Minibinder variants against TPD1 protein homolog 1A-like

The target is TPD1 protein homolog 1A-like, from Mesangiospermae.

Target sequence: MAAALKFFYAILILGILGKGCCHCDINSIVISQHQTEHVVNGKPEFEVEVKNNCICTQENVRFSCVGFSSIEEVDPSIFRKEGNTCLLNNGEYFYGFTTIQFKYAWDTHFDLKPIDSVIACS

Starting binder: DEERIRRLRRLERQLKALYEREYKLYQFYAAEDPNGPEAQQLKRMLRGTARQIQRVQRMIRALQ

The predicted pose of the binder on its target:
Amino acid sequence: MAAALKFFYAILILGILGKGCCHCDINSIVISQHQTEHVVNGKPEFEVEVKNNCICTQENVRFSCVGFSSIEEVDPSIFRKEGNTCLLNNGEYFYGFTTIQFKYAWDTHFDLKPIDSVIACS
Amino acid sequence: DEERIRRLRRLERQLKALYEREYKLYQFYAAEDPNGPEAQQLKRMLRGTARQIQRVQRMIRALQ
Repeated sequence: MAAALKFFYAILILGILGKGCCHCDINSIVISQHQTEHVVNGKPEFEVEVKNNCICTQENVRFSCVGFSSIEEVDPSIFRKEGNTCLLNNGEYFYGFTTIQFKYAWDTHFDLKPIDSVIACS
Repeated sequence: DEERIRRLRRLERQLKALYEREYKLYQFYAAEDPNGPEAQQLKRMLRGTARQIQRVQRMIRALQ
């Protein structure tokens, strides 16, 4: 195998094990969303993808979700409003390098930003 | 009942996530020098993931 491929592997692993493992924080939670092809009771549907881009598991992950509402039921064990924030995955382990997906439907998308978590690096 | 079904769904979601993590960690491990320190750390994480999978599988079985 070429030396360039070995170099690529070394860079990737150093980025994950050396820096990513030691510096995991809430910014490692990456969220994106897109409008699906479906409409629910006259409102557009959005699919949300939440990724933990850290080798460490995180728990008690919370989002800023001002005014969050959905005419399509969102499984409350996946994502639910609690007071002024929204709780991801019932506060349970969000394993490193994994993705959680859910859908909601409303007049427009919401600006969902990760704001808090607990790092479980062991 | 409805509560038992909800718990099963949560556990099944956890198990799917654990398999996803196992797959990702294994890809990184397969690309490493098996005698290097990075491979040793990945092996430890893979063992921890396997234990979590077994624990979740037992919890699912207990609810069925």

All structures, and all verdicts on whether binding rises, falls or holds, are computed rather than measured.

Variant 1. What glutamine 14 to arginine and glutamate 20 to glutamine do to predicted binding is weaken it greatly against the reference, the best binder so far and here the starting one. In the reference's first helix, Gln14 hydrogen-bonds to target Glu92 and Glu20 rests on target Thr98. The variant has no reliable placement, so the cause is unclear.

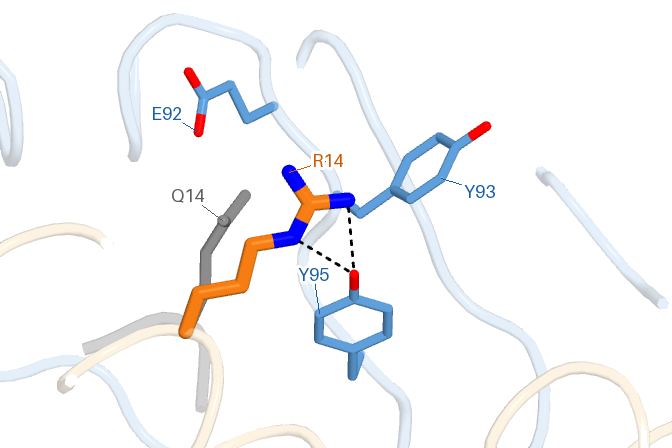
Glutamine 14 to arginine near target Glu92, Tyr93 and Tyr95, with old side chains gray, new ones orange and target residues blue. Here and below, any dashes link polar atoms that lie close in one sampled model; the text counts only contacts that most of the models share.

Variant 2. With phenylalanine 28 to leucine and glutamine 52 to glutamate, predicted recognition of the target is improved. The smaller Leu28 keeps the contact with target Phe97 but drops that with Ile13. Position 52, in the second helix, only grazes target Tyr93 and Tyr95 either way. These contacts do not explain the gain. This variant becomes the reference.

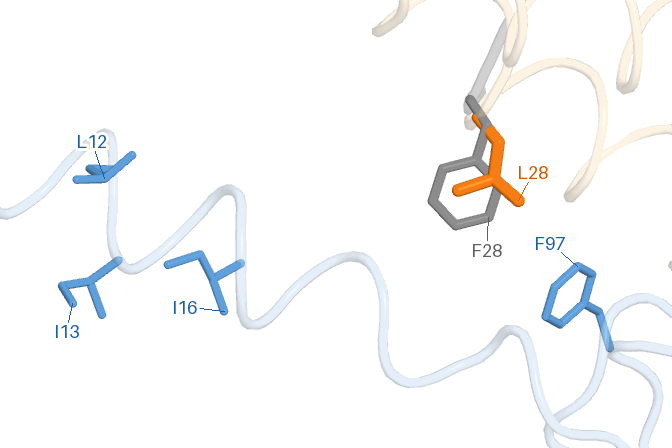
Phenylalanine 28 to leucine near target Leu12, Ile13, Ile16 and Phe97.

Variant 3. Predicted affinity after arginine 13 to glutamine, arginine 21 to phenylalanine and glutamine 40 to arginine: about unchanged. Position 13 gives up a salt bridge to target Asp75 and a hydrogen bond to Ser77. Phe21 lies against target Tyr95 and Gly96 but cannot make arginine's bonds to the backbone of Ile55 and Gly96. Position 40 stays clear of the target. Ring packing may offset the lost polar contacts. The reference stands.

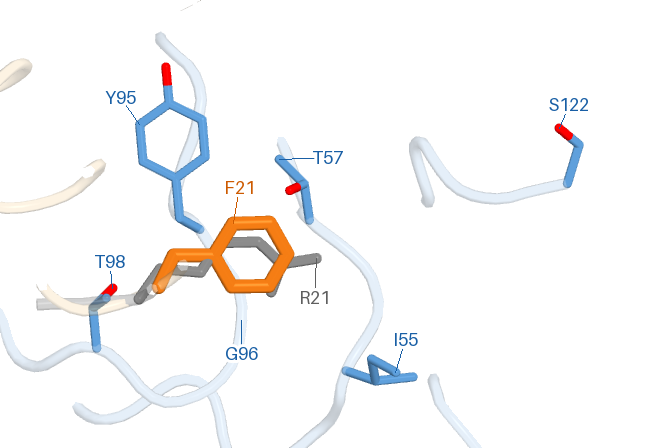
Arginine 21 to phenylalanine near target Ile55, Tyr95 and Gly96.

Variant 4. What glutamate 3 to leucine and leucine 25 to glutamate do to modelled binding is weaken it sharply, leaving no dependable pose. Glu3 has no steady contact in the reference, whereas Leu25 sits against target Ile55 and Phe97. A charge on that hydrophobic patch is the likelier cause.

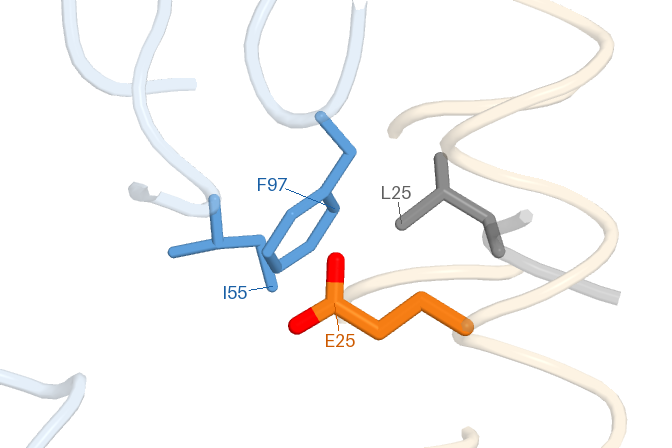
Leucine 25 to glutamate, overlaid on the reference pose, near target Ile55 and Phe97.

Variant 5. With glutamine 14 to threonine, alanine 17 to isoleucine and arginine 21 to phenylalanine, predicted recognition is far poorer, and no convincing complex forms. All three positions touch target Tyr95 in the reference. Since Phe21 is tolerated in variant 3, suspicion falls on the shortened side chain at 14 or the added bulk at 17.

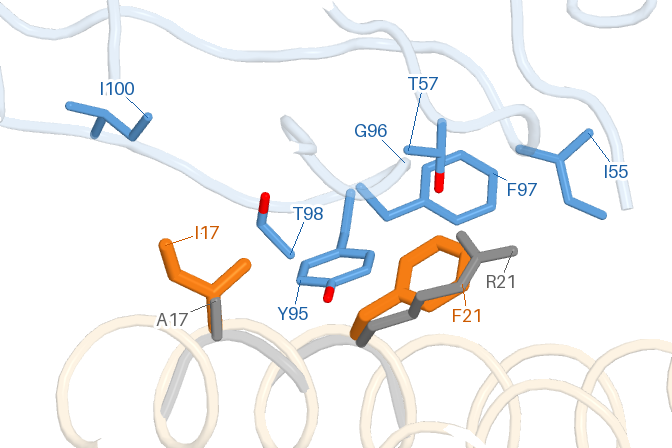
Arginine 21 to phenylalanine and alanine 17 to isoleucine, overlaid on the reference pose, near target Tyr95, Gly96 and Thr98.

Variant 6. Predicted affinity after arginine 21 to tyrosine, alanine 31 to tyrosine and glycine 48 to histidine: greatly improved. Tyr21 packs against target Tyr95 and Gly96 and retains the hydrogen bond to the Ile55 backbone, plausibly combining the advantages of a ring and a donor. The binder shifts: its Leu28 reaches target Ile55, while its Glu20 leaves Thr98 and its Leu25 leaves Phe97. Tyr31 and His48 make no steady contact, though removing a glycine could stabilize the second helix, so the credit cannot be divided. All three replacements enter the new reference.

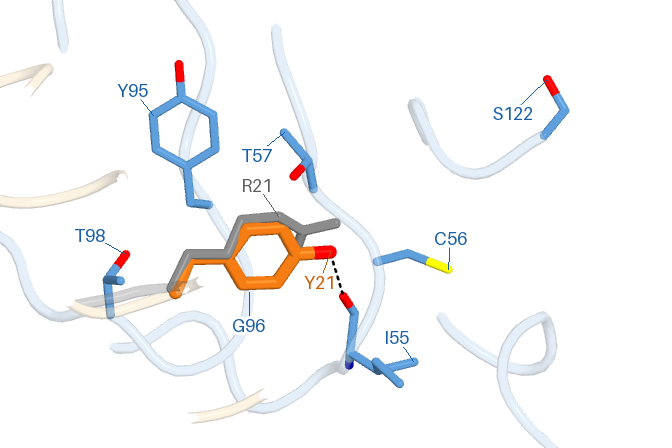
Arginine 21 to tyrosine near target Ile55, Tyr95 and Gly96.

Variant 7. What arginine 13 to tyrosine and leucine 18 to histidine do to expected binding is weaken it severely, with no trustworthy pose. The reference's Arg13 engages target Asp75, Ser77 and Ile78, and its Leu18 leans on Tyr95. Variant 3 manages without Arg13, so the new ring's bulk or the more polar residue at 18 may be responsible.

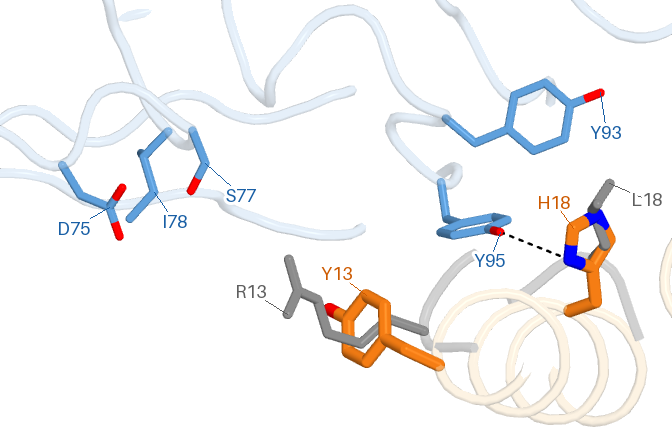
Arginine 13 to tyrosine and leucine 18 to histidine near target Asp75, Ser77, Ile78 and Tyr95.

Variant 8. With alanine 17 to aspartate, glutamine 41 to asparagine and methionine 45 to arginine, computed recognition is much poorer. Asp17 still meets target Tyr95 and Arg45 still meets Ile55, but both put charge where nonpolar side chains sat, which probably costs desolvation energy. Position 41 loses a faint touch on target Cys21, and the binder shifts, taking its Leu28 off Ile55.

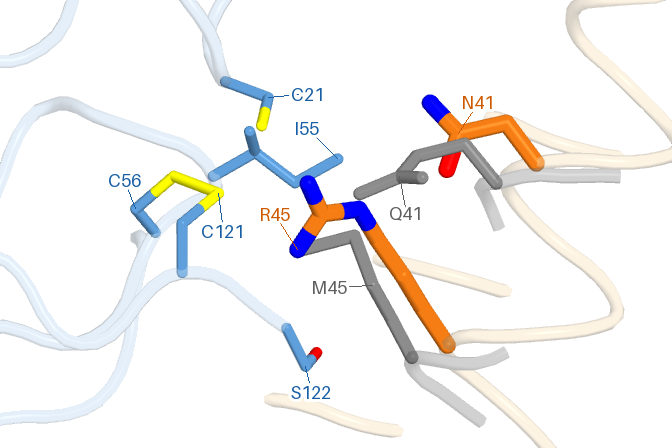
Methionine 45 to arginine and glutamine 41 to asparagine near target Cys21, Ile55 and Cys121.

Variant 9. Predicted affinity after glutamine 14 to isoleucine, alanine 17 to glutamine and tyrosine 21 to phenylalanine: greatly reduced. Ile14 cannot hydrogen-bond to target Tyr95, and Gln17 only brushes the ring that alanine fitted against. Phe21 keeps its packing but lacks the hydroxyl to bond with the target's Ile55 backbone. Binder Arg10 and Leu28 also lose target Ser77 and Phe97, respectively, suggesting a general loosening.

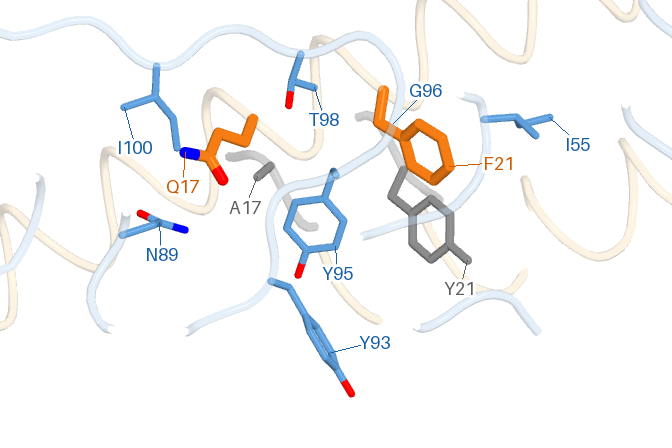
Tyrosine 21 to phenylalanine and alanine 17 to glutamine near target Ile55, Tyr95 and Thr98.

Variant 10. What alanine 17 to glutamine, tyrosine 21 to tryptophan and leucine 25 to lysine do to predicted binding is weaken it drastically. No credible pose emerges. The larger residues at 17 and 21 may crowd target Tyr95 and Gly96, and lysine brings charge to the spot where leucine covers target Ile55.

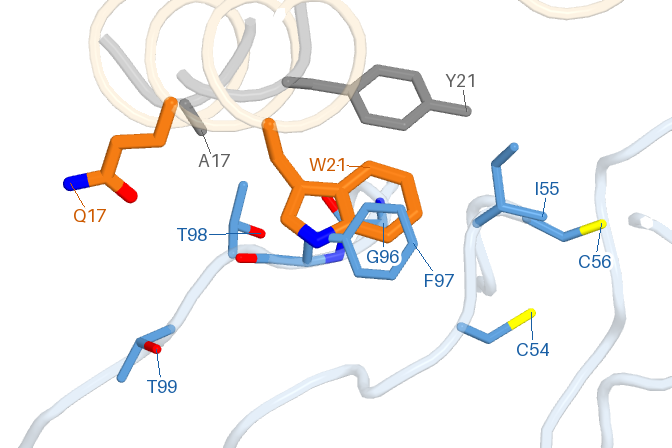
Tyrosine 21 to tryptophan and alanine 17 to glutamine, overlaid on the reference pose, near target Ile55, Gly96 and Thr98.

Variant 11. With alanine 17 to isoleucine and methionine 45 to tryptophan, modelled recognition is far poorer, and the binder's placement is uncertain. The reference's Ala17 and Met45 contact target Tyr95 and Ile55, respectively. Both replacements remain hydrophobic, which points to size or shape as the problem.

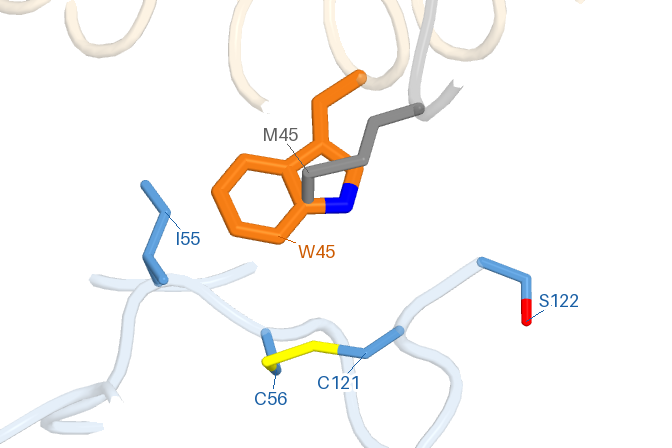
Methionine 45 to tryptophan near target Ile55, Cys56 and Cys121.

Variant 12. Predicted affinity after glutamate 38 to isoleucine, methionine 45 to isoleucine and isoleucine 53 to leucine, all in the second helix: much reduced. The binder adopts a different pose, with position 45 off target Ile55, Leu53 newly against target Tyr95 and position 38 still out of contact. Branched isoleucine may lack methionine's flexible reach, but the rearrangement obscures individual effects.

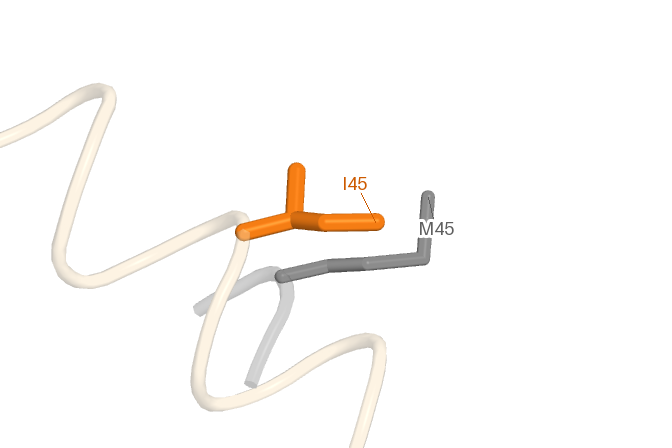
Methionine 45 to isoleucine, with the old binder overlaid on the new pose and no target residue close enough to draw.

Variant 13. What arginine 10 to isoleucine, arginine 13 to valine and leucine 25 to isoleucine do to computed binding is weaken it greatly. Ile10 still touches target Ser77, but Val13 loses Asp75, Ser77 and Ile78, and Ile25 loses Ile55. The binder shifts and its Leu28 leaves target Phe97. These beta-branched residues may also suit the helix poorly.

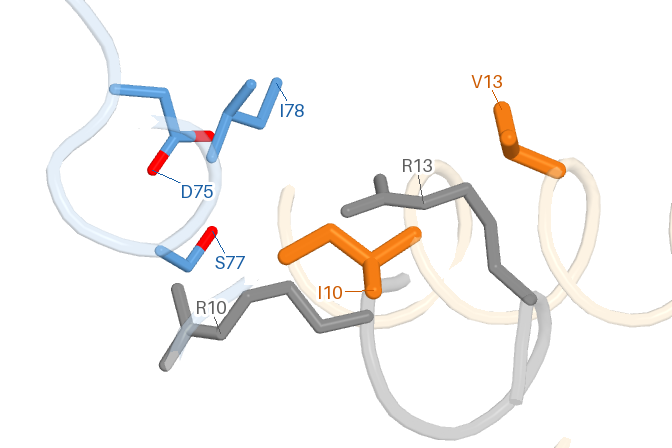
Arginine 13 to valine and arginine 10 to isoleucine near target Asp75, Ser77 and Ile78.

Variant 14. With arginine 10 to phenylalanine and leucine 42 to phenylalanine, predicted recognition is roughly equal to that of the reference, which is retained. Position 10 moves from target Ser77 to Asn89 and Glu92, and Phe42 rests on Ile55, which leucine only skimmed. Binder Gln14 trades target Tyr95 for hydrogen bonds to Asn89 and the Tyr93 backbone. Gains and losses apparently cancel.

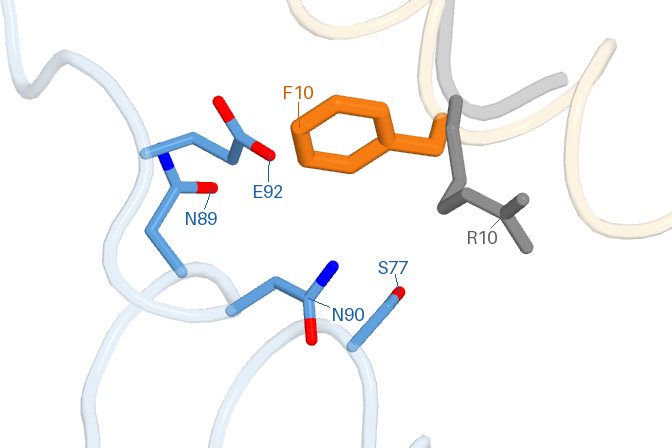
Arginine 10 to phenylalanine near target Ser77, Asn89 and Glu92.

Variant 15. Expected affinity after tyrosine 21 to proline and leucine 28 to methionine: sharply reduced, without a reliable pose. Proline removes the ring and hydroxyl that engage target Tyr95, Gly96 and Ile55, and probably kinks the helix. That may mask any effect at 28, where the reference's leucine touches target Ile16, Ile55 and Phe97.

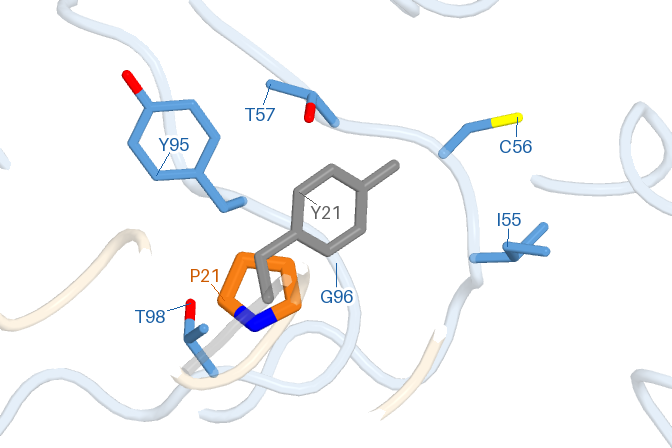
Tyrosine 21 to proline, overlaid on the reference pose, near target Ile55, Tyr95 and Gly96.

Variant 16. What glutamine 14 to isoleucine and tyrosine 21 to phenylalanine do to predicted binding is weaken it severely, leaving no dependable complex. As in variant 9, the groups that hydrogen-bond to target Tyr95 and the Ile55 backbone are gone. Ala17 is intact here, so this pair suffices for the loss, though neither replacement is tested alone.

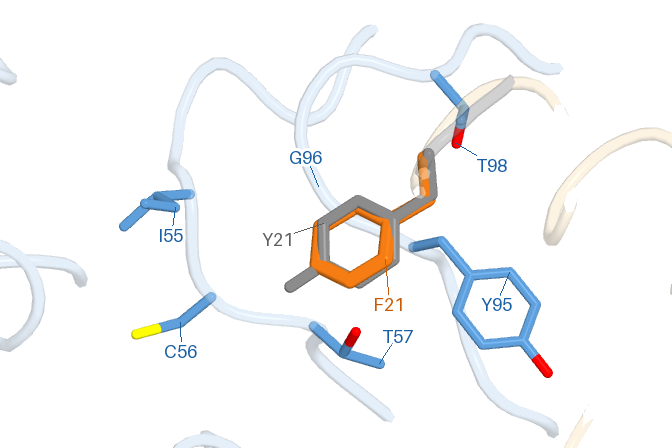
Tyrosine 21 to phenylalanine, overlaid on the reference pose, near target Ile55, Tyr95 and Gly96.

Variant 17. With leucine 18 to lysine and glutamate 52 to glycine, predicted recognition is far poorer, and the pose is unresolved. Lysine puts a charge where leucine lies against target Tyr95. Glu52 has no steady contact, but glycine there could loosen the second helix.

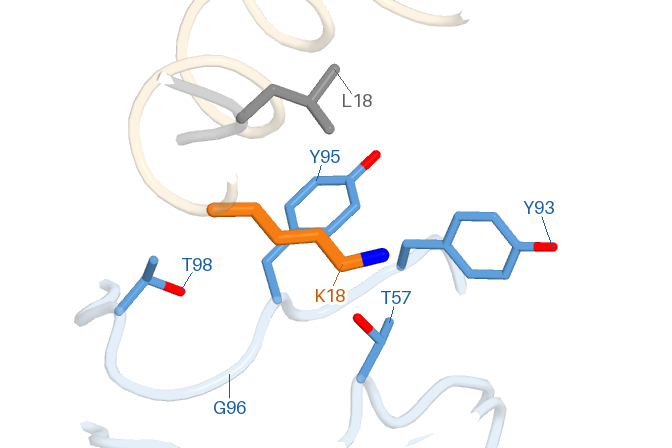
Leucine 18 to lysine, overlaid on the reference pose, near target Tyr93, Tyr95 and Gly96.

The best design overall is variant 6, which carries Tyr21, Leu28, Tyr31, His48 and Glu52. It has a confidently modelled interface and is predicted to bind far better than the starting binder.

Final binder: DEERIRRLRRLERQLKALYEYEYKLYQLYAYEDPNGPEAQQLKRMLRHTAREIQRVQRMIRALQ

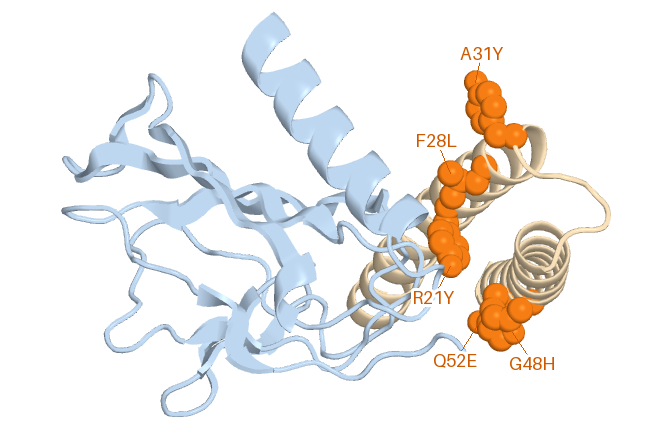
The final complex, with the target pale blue, the binder pale orange and side chains that differ from the start as orange spheres.

The predictions favor a first helix that surrounds target Tyr95 with a hydrogen-bonding glutamine at 14, a small alanine at 17, leucine at 18 and tyrosine at 21, whose hydroxyl can also reach the Ile55 backbone. Further along, binder Leu25, Leu28 and Met45 cover target Ile55, with Leu28 also meeting Ile16 and Phe97, and Lys24 resting on Phe97. Binder Arg10 and Arg13 contact the target's loop around Ser77, although each can be replaced without net predicted loss in some combinations.

Because replacements are always combined, the cautions are inferences. The predictions disfavor anything larger than alanine at 17, polar or charged residues at 18 and 25, charge, bulk or branching at 45, beta-branched residues at 13, 14 and 25, proline at 21, and removing the hydrogen-bonding groups at 14 and 21 together.